User: The target is a rhodanese-like domain-containing protein from Verrucomicrobiae, possibly just one domain of it.
Target sequence: MWKMKYIIMIAAALILAGCPSNATTDSDVSSSSESDLTGKSSPPKHTKDALELIKKRIAKNEAILIDVREKDEWEDGHLQSATFLPLSILEEGPSNEAFIESVTKNLPKDKIIYCHCAAGGRVMPASAILHKLGYDIRPLKAGYKDLLKAGFNKASK
Starting minibinder: DKIKIFIKFYKEFYRYMKDILEYIIFQIYYNNNLSPSSYKRYKKSYKKIFRKIMRKIFIYLFRLFFD

The two are predicted to dock like this:
């Protein structure tokens, strides 16, 4: 009982203590401004598409699913219907060779791209990156284990 | 055995906490209009702190399960 309270308190403290943006951050590099005159829309929010609709669209080849977790997570178990595209590669940017191979050459712009991670957090920056590049990216709140429980199949190794 | 079960539990806990941290940092970035460079810098700093805290949690949980 008391032990679980320590775990919860540490998690909360990590979250709360992690936000002192004291003056030592050089926000003077903030490009003030209108981040972008291109009229970019907000980054995508977690999709409201039902998981059954997502499965149906994948089966009809109308959508694909990417897994933005890292390699060690993918190797410990991944969805059969997912393609590996870790957030770390997305964050390298469009000049990076692995990015070009995985995104530029491989992701369709004419299909819906769903993405998942472990608990719906990493899909937010991942989808912001791909959305800025013009993809129809839809981040899932559901993580890997949630998708298994919803009937997505685990890949055989 | 108990060690393998504990390691599996801890790995899953670590990955979930990392994912929550990524969500919160992204929300702070977006809601406070931080620059992309500030976002990257904060993210690096929080990842370092997160790894240190998670290592301490590992040692604590290990002592609880195996003392």
């Amino acid at each position: 009982m008391w032990k679980m309270k320590y775990i919860i308190m540490i998690a909360a403290a990590l979250i709360l203590a992690g936000c002192p943006s004291n003056a030592t951050t050089d926000s003077d590099v903030s490009s003030s401004s209108e981040s972008d005159l291109t009229g970019k829309s907000s980054p995508p929010k977690h999709t409201k598409d039902a998981l059954e609709l997502i499965k149906k669209r994948i089966a009809k080849n109308e959508a694909i699913l990417i897994d933005v977790r890292e390699k060690d997570e993918w190797e410990d178990g991944h969805l059969q219907s997912a393609t590996f595209l870790p957030l770390s590669i997305l964050e390298e940017g469009p000049s990076n060779e692995a990015f070009i191979e995985s995104v530029t050459k491989n992701l369709p712009k004419d299909k819906i791209i769903y993405c998942h991670c472990a608990a719906g957090g990493r899909v937010m920056p991942a989808s912001a990156i791909l959305h800025k590049l013009g993809y129809d990216i839809r981040p899932l709140k559901a993580g890997y284990k949630d998708l298994l429980k919803a009937g997505f199949n685990k890949a055989s190794k | 055995d108990k060690i393998k079960i504990f390691i599996k539990f801890y790995k899953e806990f670590y990955r979930y906490m990392k994912d929550i941290l990524e969500y919160i940092i992204f929300q702070i970035y977006y809601n406070n209009n931080l620059s992309p460079s500030s976002y990257k810098r904060y993210k690096k700093s929080y990842k370092k702190i997160f790894r240190k805290i998670m290592r301490k949690i590992f040692i604590y949980l290990f002592r609880l399960f195996f003392d």
How does this design sit?

Reply: Every structure and outcome here is computed, not measured. The binder's first helix makes most of the contacts. Its Lys11, Glu12 and Arg15 form salt bridges with target Asp76, Lys145 and Asp72/Asp76, respectively. Binder Asp19 nestles against the target's Cys117 to Gly121 stretch, hydrogen-bonding to its backbone and pairing with target Arg122. Binder Tyr23, Phe26 and Tyr30 cover a patch including target Pro43, His46, Met124 and Pro125. From the second helix, Lys43 pairs with target Glu91.

User: The starting design is our first incumbent. What is the net effect of Tyr23Ser on binding?

Reply: A predicted net loss. The binder's tyrosine rests against target His46, Gly121 and Met124, while the serine mutant has no reliable placement. Serine is probably too small to cover that surface.

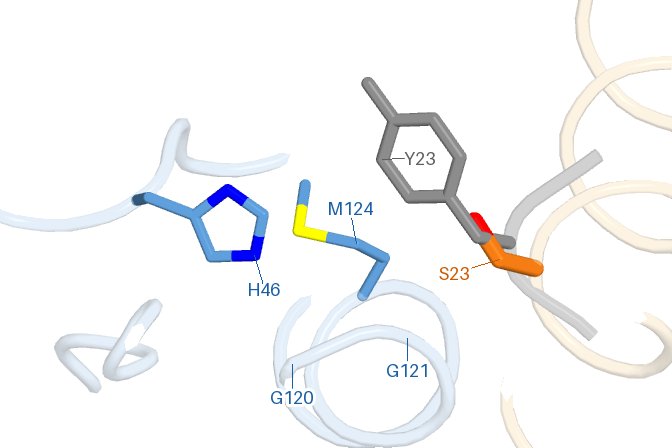
Tyr23Ser near target His46, Gly121 and Met124, with the old side chain gray, the new one orange and target residues blue. Here and below, any dashes link polar atoms that lie close in one sampled model; a bond that most other predictions lack is treated as absent in the text.

User: Quick check on Ile24Thr: gain, loss or wash?

Reply: A predicted wash. Neither side chain keeps contact with the target, so the added polarity seems to matter little.

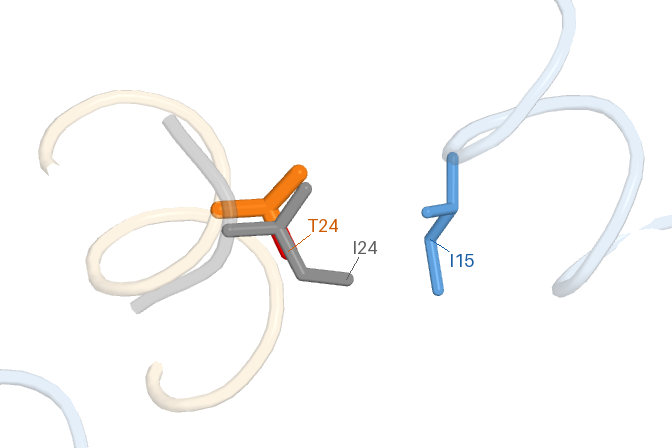
Ile24Thr with target Ile15.

User: Can Asp19Trp+Lys43Asn be regarded as beneficial?

Reply: No, it is predicted to be highly detrimental. The mutant finds no dependable fit. It removes both the carboxylate that meets the target's backbone and Arg122, and the charge that pairs with target Glu91. Either loss could be responsible.

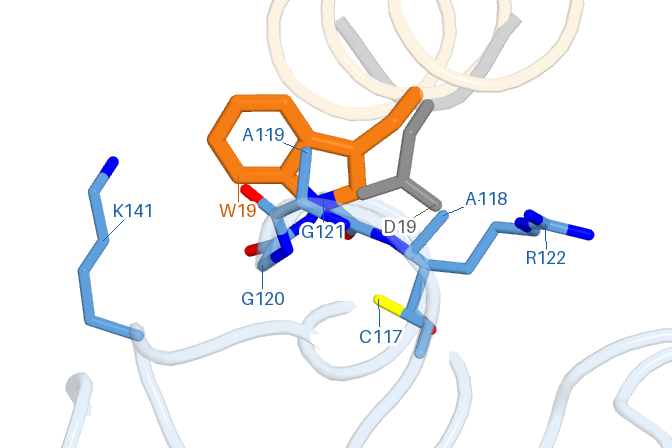
Asp19Trp laid onto the earlier design's pose, near target Cys117 to Arg122.

User: Tell me what Asp19Met does to affinity.

Reply: It lowers predicted affinity sharply, leaving the docking uncertain. Methionine cannot replace aspartate's backbone hydrogen bonds or its salt bridge to target Arg122, which suggests that a greasy side chain is a poor match for this loop.

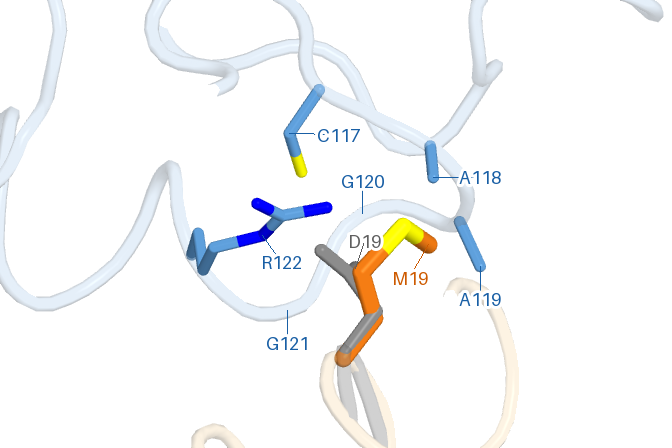
Asp19Met laid onto the earlier design's pose, beside target Cys117 to Arg122.

User: Does Lys11Arg+Lys18Arg give better affinity than the incumbent has?

Reply: No, poorer predicted affinity. Binder Arg11 keeps the salt bridge to target Asp76. Binder Arg18 gains one to target Glu73 but, like the lysine, sits near the positive target Arg122. The binder shifts, and its Tyr30 leans on target Ser42. These contacts don't explain the loss, and neither substitution can be singled out.

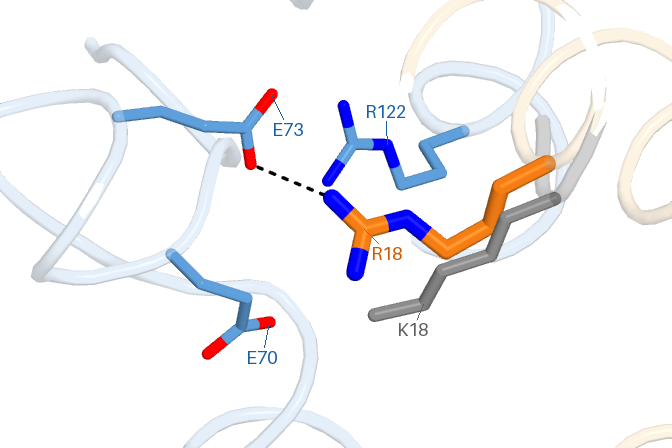
Lys18Arg with target Glu70, Glu73 and Arg122.

User: What is the net effect of Ile20Leu?

Reply: Essentially none is predicted. The isoleucine only grazes target Ile15. With leucine the binder shifts and that apparently dispensable touch disappears.

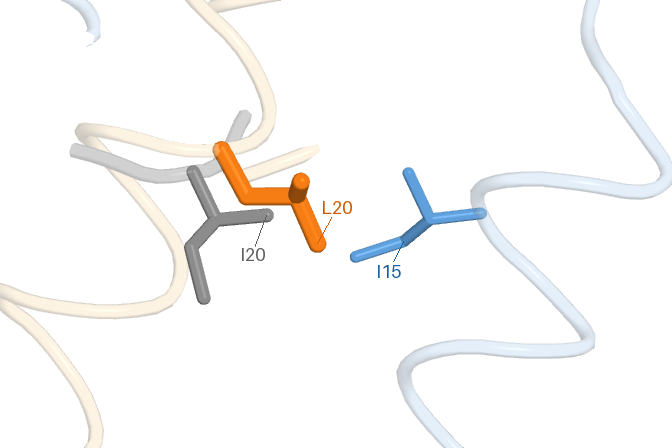
Ile20Leu with target Ile15.

User: Asp19Glu: gain, loss or wash?

Reply: A large predicted loss, with no convincing bound arrangement. Glutamate keeps the charge but is one methylene longer. Since tryptophan and methionine also fare badly, the target loop probably needs a carboxylate at exactly aspartate's reach.

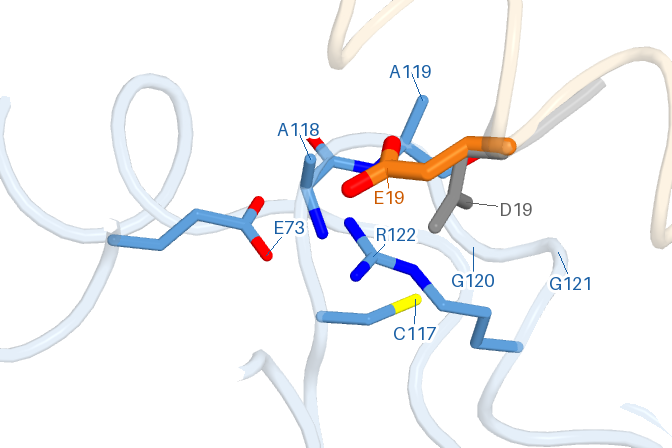
Asp19Glu laid onto the earlier design's pose, near target Glu73 and Cys117 to Arg122.

User: Is Lys43Ala beneficial for engaging the target?

Reply: No, it is strongly detrimental in the prediction. The binder's lysine lies against target Glu91 and pairs with its charge. Alanine can do neither, and the placement becomes unreliable, so this contact may anchor the second helix.

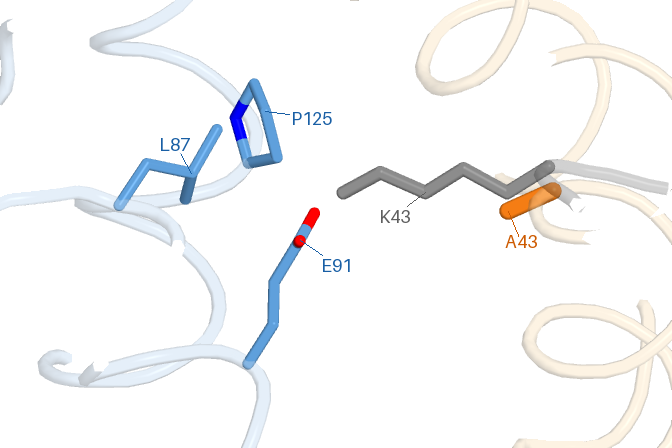
Lys43Ala with target Leu87, Glu91 and Pro125.

User: Tell me how Glu12Leu affects affinity.

Reply: It lowers predicted affinity greatly. Leucine has no charge to offer target Lys145, and the mutant has no settled position. That salt bridge seems to help secure this end of the helix.

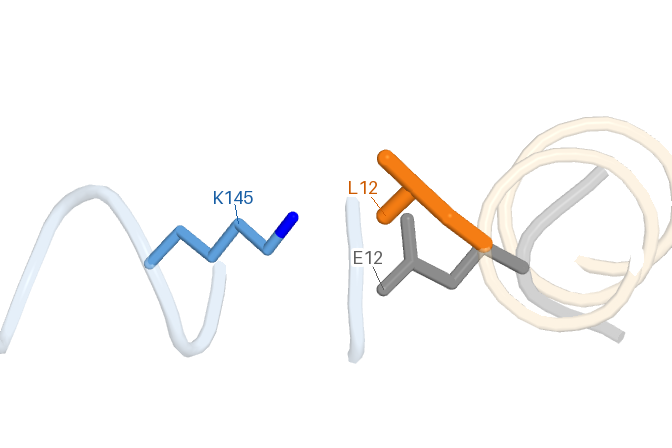
Glu12Leu with target Lys145.

User: Does Leu21Glu improve on the incumbent's affinity?

Reply: No, predicted affinity is about equal. Neither residue holds onto the target. The binder shifts so that its Phe9, Phe13 and Ile24 meet target Met4, Ile8 and Leu16, respectively, without evident benefit.

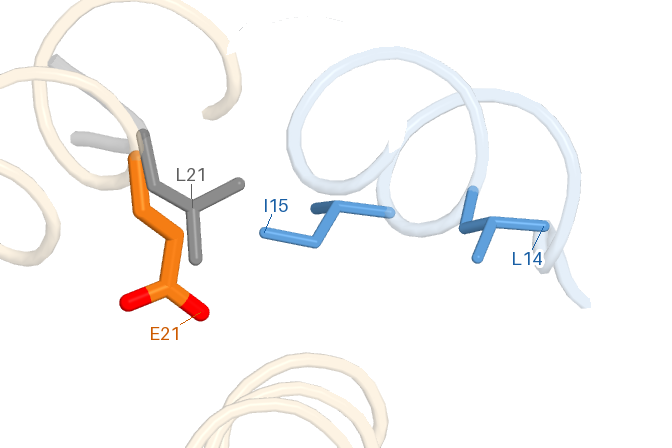
Leu21Glu with target Leu14 and Ile15.

User: What is the net effect of Lys43Ala+Leu64Glu?

Reply: A large net loss in predicted binding, with no trustworthy placement. The salt bridge to target Glu91 goes, while binder Leu64 has no lasting contact to lose. Lys43Ala does comparable damage alone, so Leu64Glu need not be to blame, though it offers no rescue.

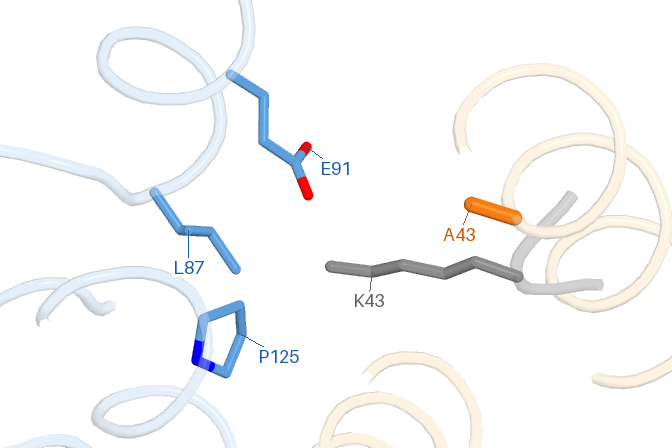
Lys43Ala from the double mutant, with target Leu87, Glu91 and Pro125.

User: Quick check on Ser35Gln: gain, loss or wash?

Reply: A wash, by the prediction. The binder moves, but this position in its loop makes no consistent target contact with either polar side chain.

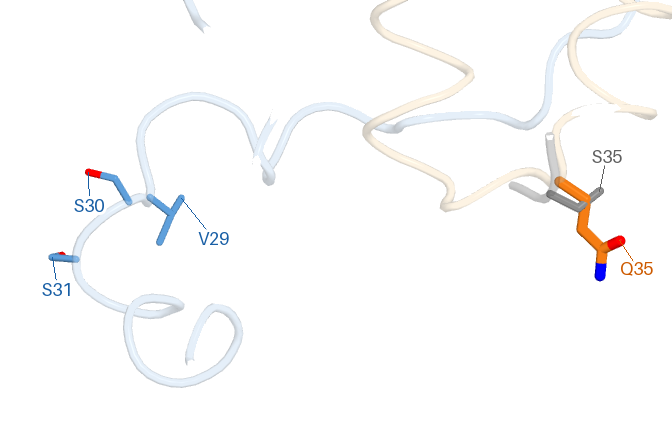
Ser35Gln with target Val29, Ser30 and Ser31.

User: Can Tyr42Ala be considered beneficial?

Reply: No, it is predicted to be inconsequential. Neither residue on the binder's second helix engages the target persistently, which may be why a whole ring can go with only a shift in position.

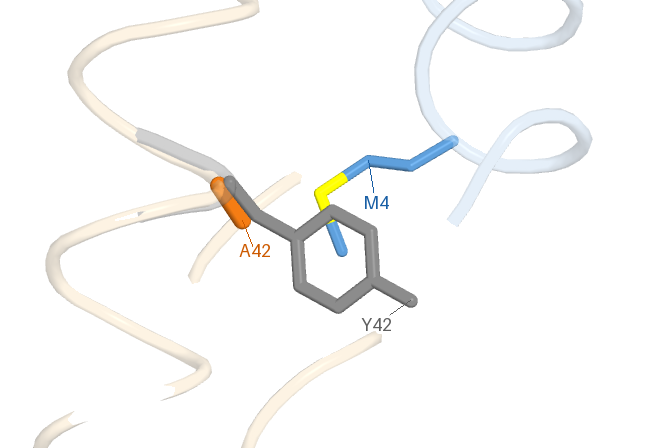
Tyr42Ala near target Met4, with the old binder laid onto the new pose.

User: Tell me what Lys11Ala does to affinity.

Reply: It lowers predicted affinity steeply. Alanine cannot pair with target Asp76, and the docking becomes doubtful. The earlier Arg11 mutant keeps both that bridge and a defined placement, so positive charge here probably matters.

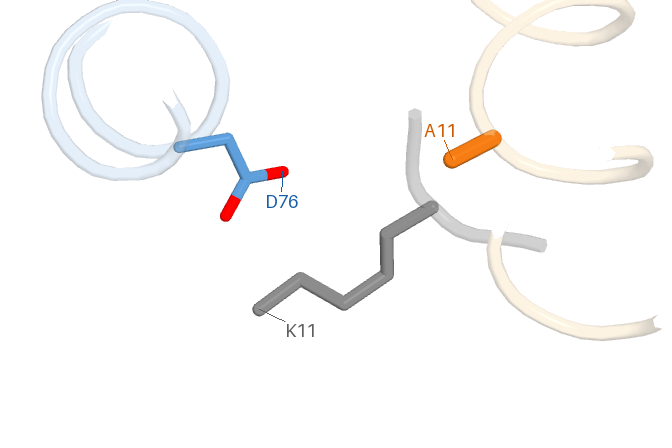
Lys11Ala with target Asp76.

User: Does Tyr46Leu+Phe50Trp give better affinity than the incumbent?

Reply: No, about equal predicted affinity. Binder position 46 stays clear of the target either way. Position 50 goes from no regular contact to brushing target Ile15 as the binder shifts, apparently too little to count.

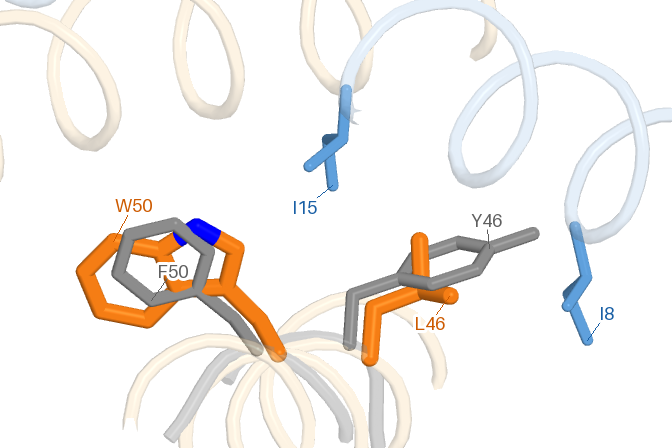
Tyr46Leu+Phe50Trp near target Ile8 and Ile15, with the old binder laid onto the new pose.

User: What is the net effect of Lys18Leu+Phe26Trp?

Reply: A predicted net gain, making this the new incumbent. Leucine removes a positive charge near target Arg122 and makes no lasting contact itself. Tryptophan meets the same target Pro43, Met124, Pro125 and Ala128 as phenylalanine, with a broader ring, and the binder shifts. Less repulsion, fuller nonpolar coverage or both could explain it, as neither substitution is tried alone.

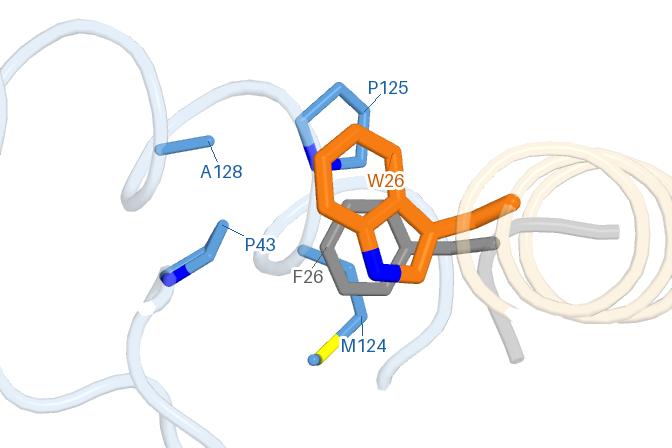
Phe26Trp with target Pro43, Met124, Pro125 and Ala128.

User: Tyr30Met on that incumbent: gain, loss or wash?

Reply: A predicted gain, so it is carried forward too. Both side chains rest on target Pro43, and the binder repositions. Flexible methionine may fit the proline more comfortably, though the contacts alone don't show why.

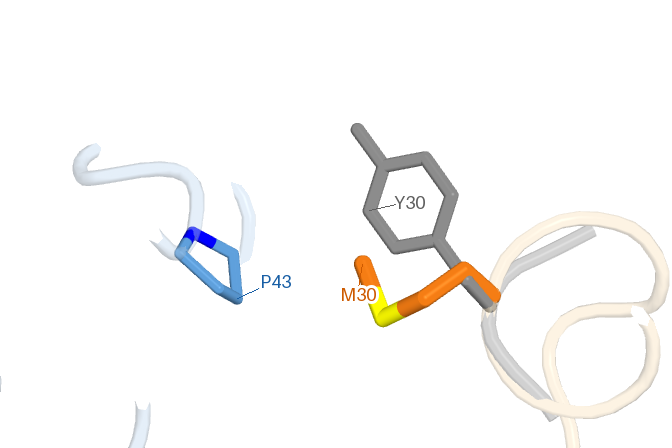
Tyr30Met near target Pro43, with the old binder laid onto the new pose.

User: Can Glu22Lys be regarded as beneficial?

Reply: No, it is predicted to be very detrimental. The binder's glutamate lies against target Gly121 and Arg122, whereas the lysine mutant has no credible fit. Reversing the charge beside that arginine likely introduces repulsion.

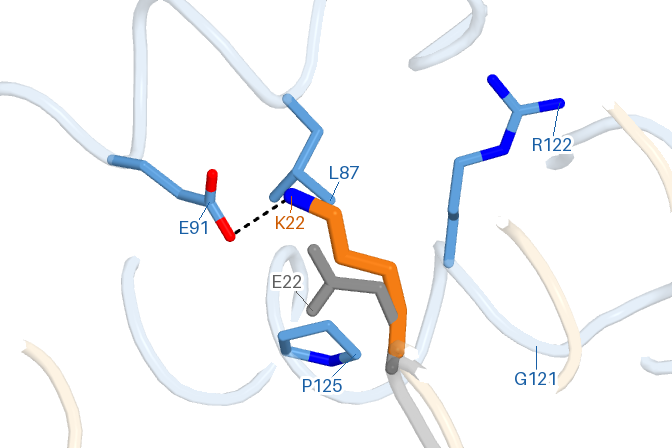
Glu22Lys with target Leu87, Glu91, Gly121, Arg122 and Pro125.

User: Tell me what Arg15Tyr does to affinity.

Reply: It raises predicted affinity, and the mutant becomes the incumbent. Arginine's salt bridges to target Asp72 and Asp76 give way to a tyrosine that hydrogen-bonds to Asp72 and lies against it and Glu73. As the binder shifts, its Lys11 also pairs with target Asp72, and its Leu18 reaches target Arg122. Binder Asp19 trades a backbone hydrogen bond at target Gly121 for one at Ala118, and binder Tyr23 leaves Gly121. Ring packing, with Lys11 supplying the charge, may outweigh the lost bridges.

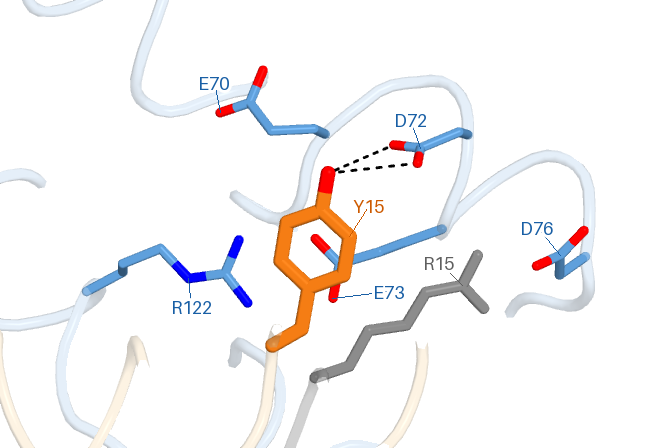
Arg15Tyr with target Glu70, Asp72, Glu73, Asp76 and Arg122.

User: Which design comes out best overall?

Reply: The one carrying Arg15Tyr+Lys18Leu+Phe26Trp+Tyr30Met. It is predicted to bind far better than the start, with a confidently modelled interface.
Final sequence: DKIKIFIKFYKEFYYYMLDILEYIIWQIYMNNNLSPSSYKRYKKSYKKIFRKIMRKIFIYLFRLFFD

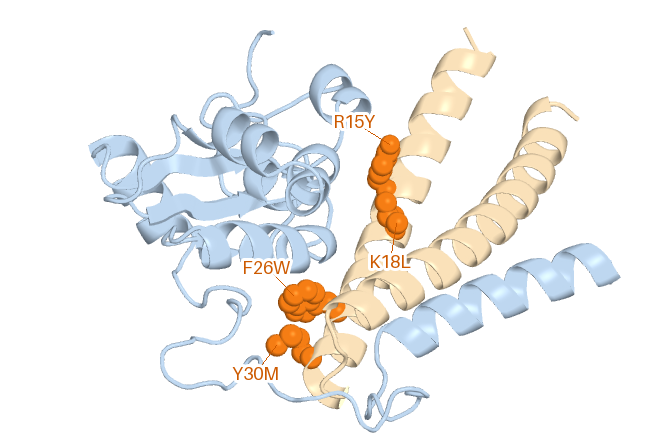
The final complex, target pale blue and binder pale orange, with side chains that differ from the start as orange spheres.

User: What does this target want from a binder?

Reply: The predictions favor aspartate specifically at binder position 19, meeting the target's Cys117 to Arg122 stretch. They also favor three charge pairings: binder Lys11 with target Asp72 and Asp76, binder Glu12 with target Lys145, and binder Lys43 with target Glu91.

Around these, they favor a tyrosine at binder position 15 against target Asp72 and Glu73, a large ring at 23 against target His46 and Met124, and methionine at 30 against target Pro43. Tryptophan at 26, on the target's nonpolar patch, and leucine at 18 are supported only as a pair.

They disfavor lengthening or neutralizing binder Asp19, stripping those paired charges, shrinking binder Tyr23 to serine, and replacing binder Glu22 with a positive charge beside target Arg122. The substitutions tried at binder positions 20, 21, 24, 35, 42, 46 and 50, which have little target contact, make little predicted difference.